The target is a resolvase/invertase-type recombinase catalytic domain-containing protein from Bacillaceae.

Target sequence: MKIGYIREFVQGKWDSQPTEMMNCETVIEEKDDVQGQPLLEELLEKLQPGDVLVVRKLYSLANSTKHLIEICRNLQEKQADLLSIEDSVDTRGDSFFQHLEQIAVFRKEVVGERTKAGLSEAKAKNRAGGRPRKPDRNVQKAIDMYRSKKYSIADITIETGISKTTLYRYLQE

Starting minibinder sequence: SKEEEIARLEKIRERFLRIYQEEEEETEEVLEEVKDSEELRELRREVREDFEEFKELYELFEAAFERKMRKLS

Predicted complex (target, then binder):
């Protein structure tokens, strides 16, 4: 069932009209007269498998990226989907997965640059902080086992306690 | 075809999983590098929070992917 959701952002100012949701079997109209979005919360609880929640824009639905992700997870739990008309977002389609991957790449790049900047700034202020770590004997043992070509990574990890991640990091040095 | 769609989705999942694993490894490396520095305490907190947010996105992807695959099978 297609269920439209529209809301009032300020008194008398709606994000869409019910007639814009004519392909929906019902339209939920959230007024800006109580705190939060209680009609949306009730709607999400009552969704049935195969239902499609229809909004004009993602902004009509969620107040933040975190809120949007929470709503999308609730929809997956209910086996329901989201269609955002003007954003061309449809969780039923393949492009949804491509968009999530692109967001993941974006976050990794932004967070990575911020972390590098933070490390560089802190090191510039405190030249006595943060020194290179020397390999301990367990790390050296793991490197030796790896280079001997006689042991699997699993064997090395069990014997030395050195994680696969840590081992590969030192092998690159 | 249905087989082509499954193959496309599986390749997207492989790329996302690789991105998630790389972010996890990079997070562990940064936290280890700065574990002893009181001056970098706020950076450690931010790095942990960023990874937890990234994990939420990954969990959404996996939930949606598993559901999509059940529909295609």

All structures and outcomes here are computed predictions, untested by experiment.

## Mutant 1: L9K

Taken alone, L9K may well make binding far weaker than predicted for the starting design. Like the leucine, Lys9 in the binder's first helix lies against target Asp94 and Phe97. It forms a salt bridge with Asp94, while binder Arg8 loses its own. A charge probably sits poorly beside the Phe97 ring, and Leu9 stays.

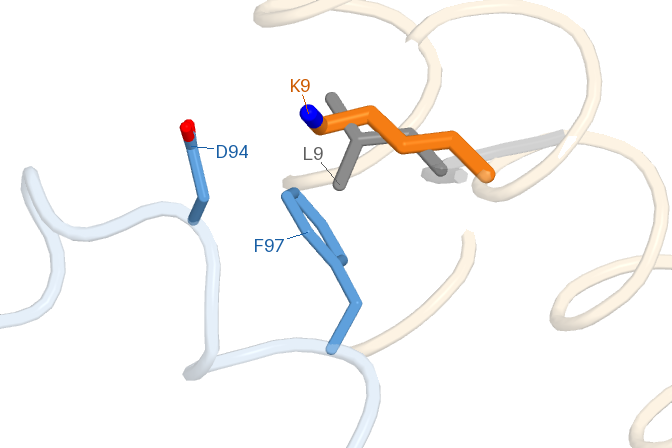
L9K beside target Asp94 and Phe97, with the old side chain gray, the new one orange and target residues blue. In every panel, a dashed line is a polar contact in that particular model; some don't hold up in repeat predictions, and the text doesn't count them.

## Mutant 2: I12T

The predicted consequence of I12T is preserved binding. Binder Ile12 contacts target Phe97, Gln98 and Glu101. The smaller threonine gives up only Gln98, suggesting that this contact matters little. The mutation is not kept.

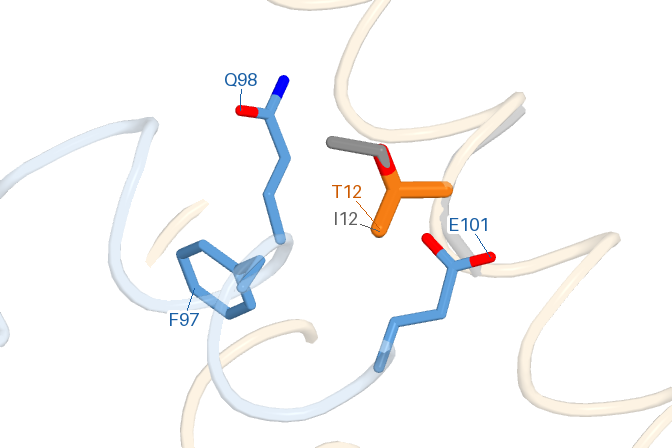
I12T with target Phe97, Gln98 and Glu101, the old binder overlaid on the new pose.

## Mutant 3: L57F

Bearing L57F, the binder is predicted to bind far less strongly. Leu57, in its second helix, rests against target Ile103 and Ala104. An aromatic ring may be too bulky here, but the mutant cannot be placed reliably enough to tell. Leu57 stays.

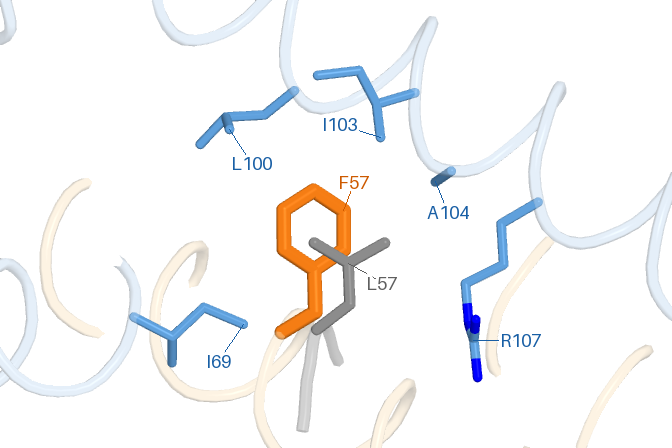
L57F among target Ile69, Leu100, Ile103, Ala104 and Arg107.

## Mutant 4: R15Y, E29Q, E39L

The R15Y, E29Q, E39L mutant is expected to bind far less tightly than the best design so far and is dropped. Binder Tyr15 touches target Glu101 and Val105 but lacks arginine's salt bridge to Glu101. In the binder's loop, E39L removes a hydrogen bond to target Asn126, while position 29 has no stable contact either way. The lost polar interactions may be responsible.

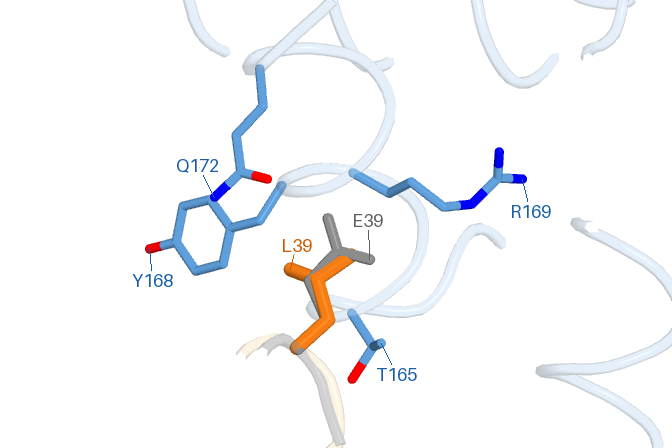
E39L with target Thr165, Tyr168, Arg169 and Gln172, the old binder overlaid on the new pose.

## Mutant 5: E32Y

The computed effect of E32Y is essentially unchanged binding. Binder Glu32 has no lasting partner, whereas tyrosine reaches target Asn138. This peripheral contact seems to add little, and Glu32 stays.

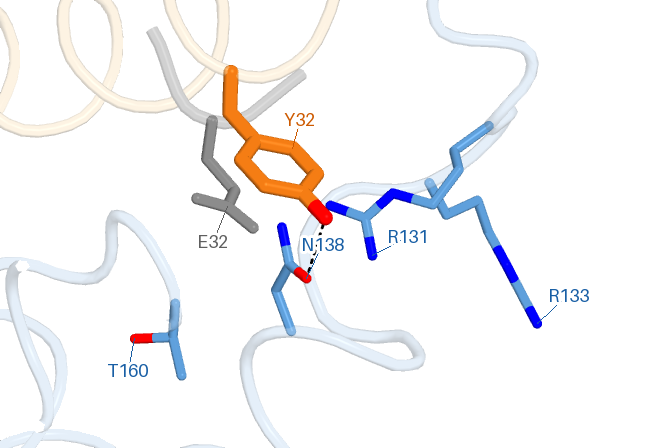
E32Y with target Arg131, Arg133, Asn138 and Thr160.

## Mutant 6: L9I, L43F

With L9I and L43F, the binder is predicted to bind more strongly, and both are carried forward. Binder Ile9 keeps the contacts with target Asp94 and Phe97. Where binder Leu43 meets only target Leu119, Phe43 also covers Thr115 and Gly118. Glycine plausibly leaves room for the ring, though either mutation could supply the gain.

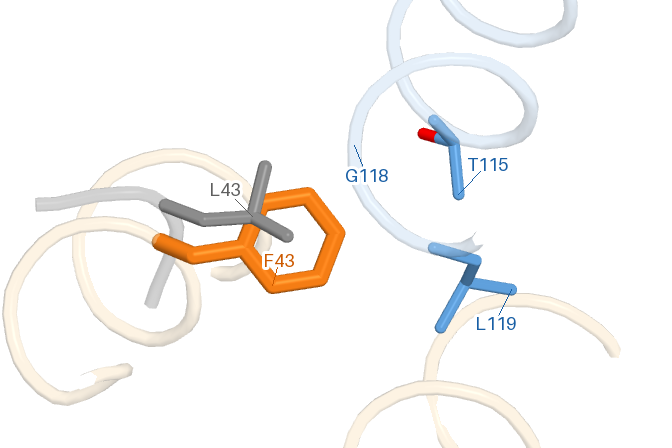
L43F against target Thr115, Gly118 and Leu119.

## Mutant 7: E56V, R67W

Together, E56V and R67W give far weaker modelled binding than the best design so far, and neither is kept. Binder Arg67 hydrogen-bonds to target Gln76 and the backbone of Gln79 and Ala80, and pairs with Asp81. Tryptophan covers this patch without those bonds, a likely cost, and the binder shifts. Binder position 56 only grazes the target in both designs.

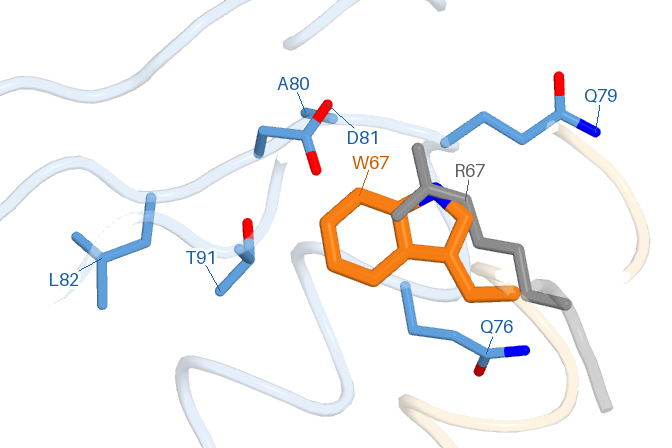
R67W with target Gln76, Gln79, Ala80 and Asp81.

## Mutant 8: R15L

The predicted consequence of R15L is greatly weakened binding, so binder Arg15 stays. Leucine loses the salt bridge to target Glu101 and hardly reaches that residue. Tyrosine also loses this bridge in mutant 4, suggesting that the positive charge matters.

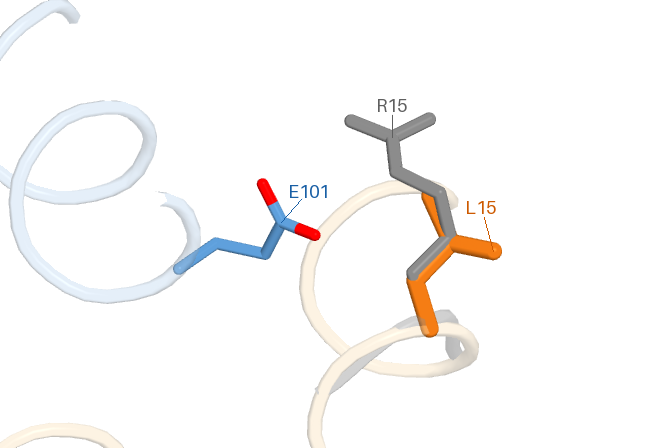
R15L opposite target Glu101.

## Mutant 9: F16W

Carrying F16W, the binder is expected to bind far less strongly. Both rings contact target Leu100, Glu101 and Ala104, but binder Leu60 loses touch with target Leu100, and binder Glu23 no longer lies against target Lys108. The larger ring may crowd the interface, and Phe16 stays.

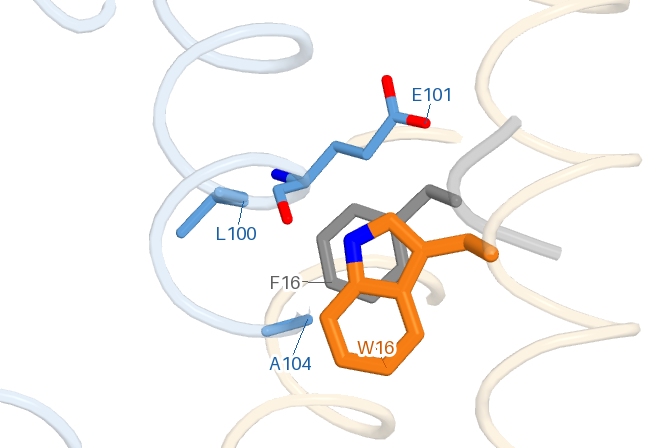
F16W against target Leu100, Glu101 and Ala104.

## Mutant 10: F54R, E56P, A64D

The F54R, E56P, A64D mutant is predicted to bind far less tightly and is dropped. Its placement is too uncertain to read contacts from. Beforehand, binder Phe54 meets target Ala104, and binder Ala64 meets target Gln76, Phe96 and Phe97. Charges at these largely nonpolar sites could hurt, as could proline within the second helix.

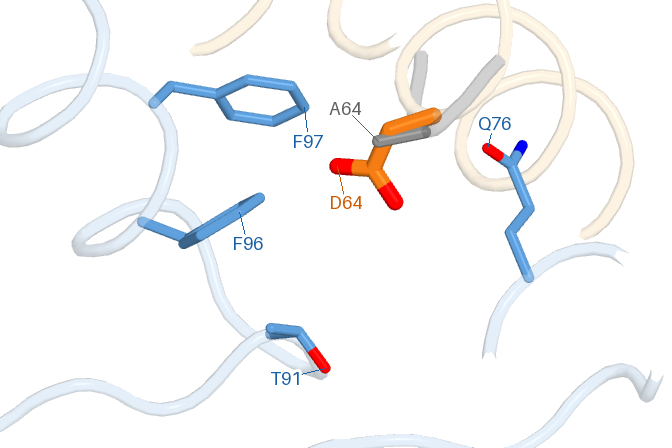
A64D with target Gln76, Thr91, Phe96 and Phe97.

## Mutant 11: F16L, L40V, F43M

The computed result of F16L, L40V and F43M is much weaker binding, and none is kept. Binder Leu16 loses target Leu100 and Glu101 and only brushes Ala104. Binder Met43 loses target Thr115, while binder Val40 still meets target Ala122. Reduced packing where the two rings sat is a plausible cause.

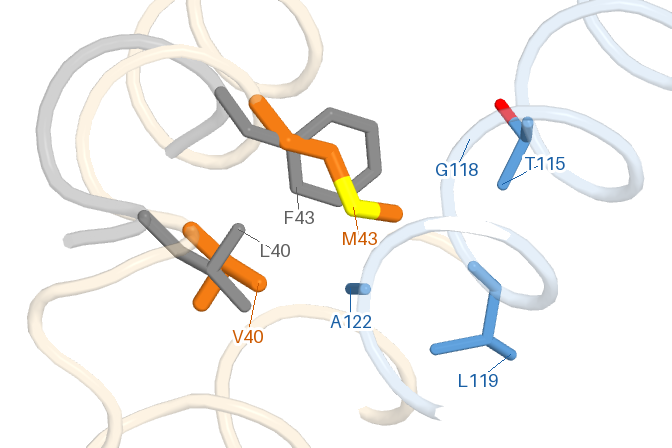
F43M and L40V with target Thr115, Gly118, Leu119 and Ala122.

## Mutant 12: E59D

Bearing E59D, the binder has about the same predicted affinity. Binder Glu59 forms a salt bridge with target Arg73, which the shorter aspartate scarcely reaches. This bridge appears dispensable, but Glu59 stays.

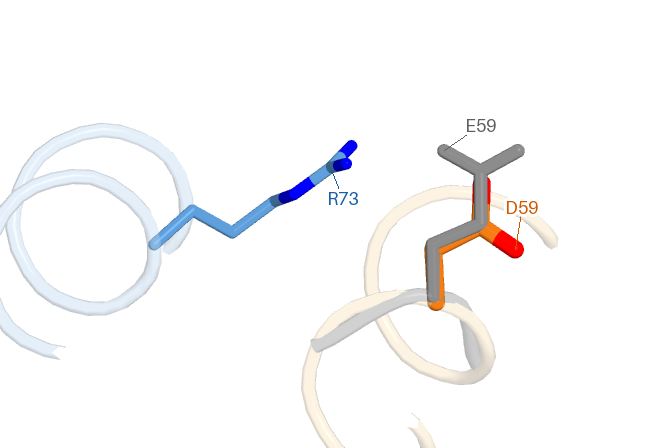
E59D beside target Arg73, the old binder overlaid on the new pose.

## Mutant 13: E42D, E46Q, A63E

Taken together, E42D, E46Q and A63E are predicted to tighten binding, making this the best design so far. Binder Ala63 only skims target Gln76, whereas Glu63 forms a salt bridge with target Arg73, as binder Glu56 now does. Binder Gln46 lightly touches target Arg114, and binder position 42 still lacks a steady partner. Added acidity around Arg73 may help, although no mutant isolates it.

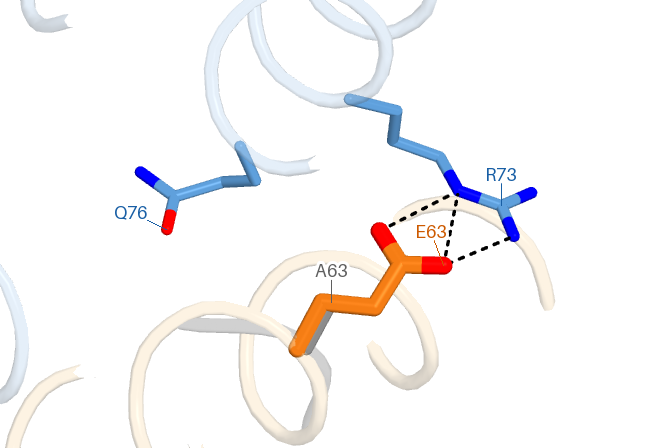
A63E with target Arg73 and Gln76.

## Mutant 14: E53D, F61L, K68M

The expected consequence of E53D, F61L and K68M is greatly weakened binding, so all are dropped. Beforehand, binder Glu53 and Lys68 pair with target Arg107 and Asp94 respectively, and binder Phe61 rests on target Phe97 and Leu100. Shorter or uncharged side chains could undo these contacts, but no dependable structure shows which matters.

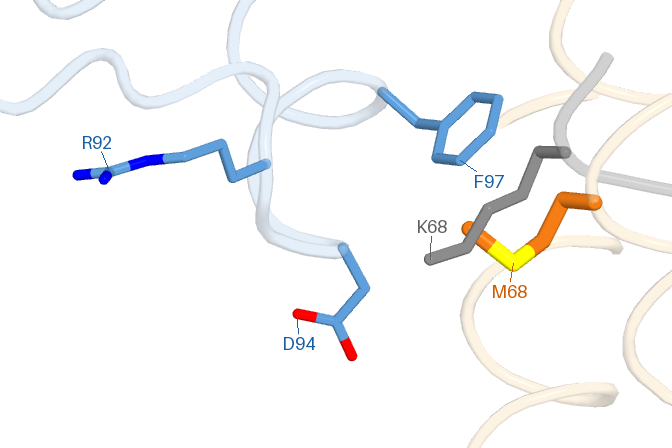
K68M with target Arg92, Asp94 and Phe97.

## Mutant 15: E23R

With E23R, the binder is predicted to bind about as strongly as before, and Glu23 stays. Arginine touches target Lys108 and adds Val111, while binder positions 23 and 26 lose their salt bridges to Lys108. The new packing may offset the loss.

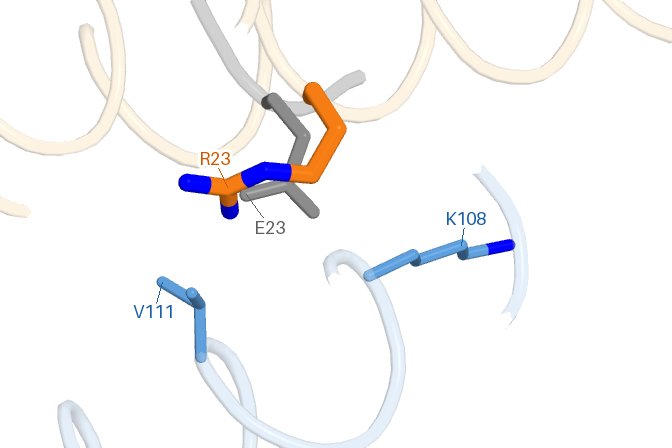
E23R beside target Lys108 and Val111.

## Mutant 16: E53K, K71I

The E53K, K71I mutant binds far less tightly in the predictions and is dropped. Binder Lys53 still lies against target Arg107, but a salt bridge becomes a meeting of like charges. K71I removes only a faint contact with target Asp81. The charge reversal seems the likelier cause, though it is not tested alone.

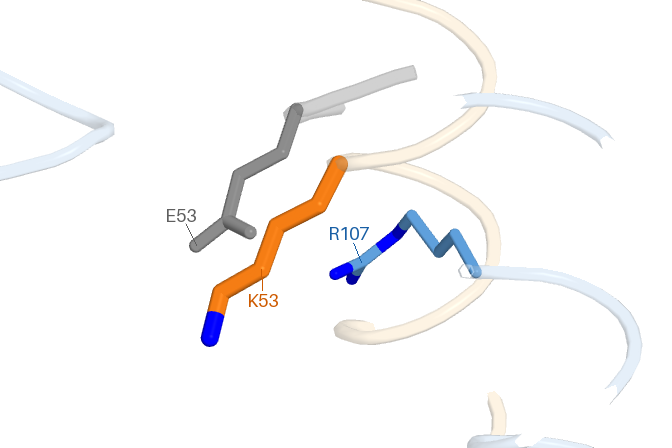
E53K beside target Arg107.

## Mutant 17: F54A

The predicted consequence of F54A is strengthened binding, and it is carried forward. Binder Phe54 contacts target Ala104 and Arg107, while alanine only just reaches Arg107. Binder Ile19 now settles against target Ala104 and Val105, and binder Glu23 switches its salt bridge from target Lys108 to Arg107. Removing the ring may let its neighbors fit better.

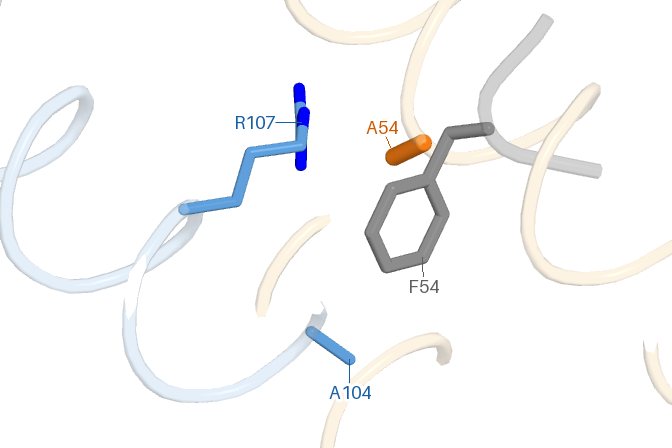
F54A with target Ala104 and Arg107.

## Mutant 18: E5R

Bearing E5R, the binder is expected to bind more strongly, and the mutation is kept. Binder Glu5 holds a negative charge near target Asp94. Arg5 forms a salt bridge there instead, taking over from binder Arg8, and binder Ile9 gains contact with Asp94. Replacing repulsion with attraction probably explains the improvement.

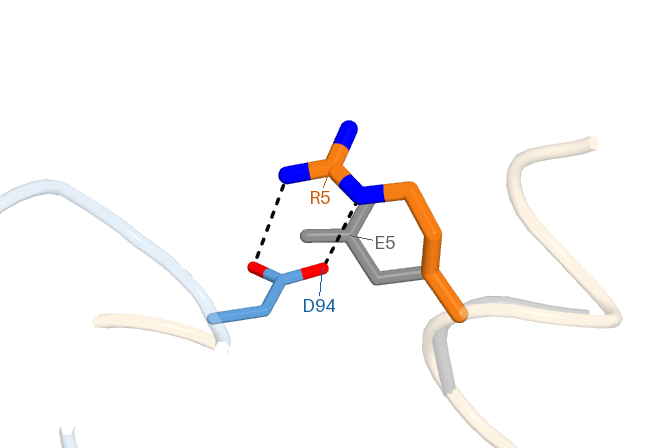
E5R beside target Asp94, the old binder overlaid on the new pose.

## What the predictions favor

The best design overall carries E5R, L9I, E42D, L43F, E46Q, F54A and A63E, and is predicted to bind far better than the starting design.

Final sequence: SKEERIARIEKIRERFLRIYQEEEEETEEVLEEVKDSEELRDFRRQVREDFEEAKELYELFEEAFERKMRKLS

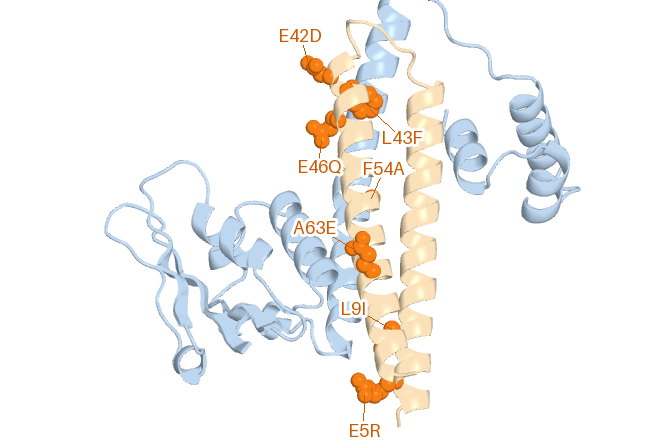
The final complex, with the target pale blue, the binder pale orange and the mutated side chains as orange spheres.

The predictions favor a closely fitted nonpolar core, with binder Ile9, Phe16, Leu57, Leu60, Phe61 and Ala64 covering the surface around target Phe97, Leu100 and Ala104. Bigger is not reliably better: alanine beats phenylalanine at binder position 54. A ring at binder position 43 appears to suit target Gly118, though it is tested only in combination.

Around this core, they favor complementary charges: binder arginines at 5, 15 and 67 facing target Asp94, Glu101 and Asp81, and binder glutamates at 53 and 63 facing target Arg107 and Arg73. Single mutations support positions 5 and 15, while the others rest on combined changes. Binder positions 12, 23, 32 and 59 tolerate the replacements tried.

They disfavor lysine at binder position 9, larger side chains at 16 or 57, loss of the positive charge at 15, and like charges facing target Asp94 or, probably, Arg107.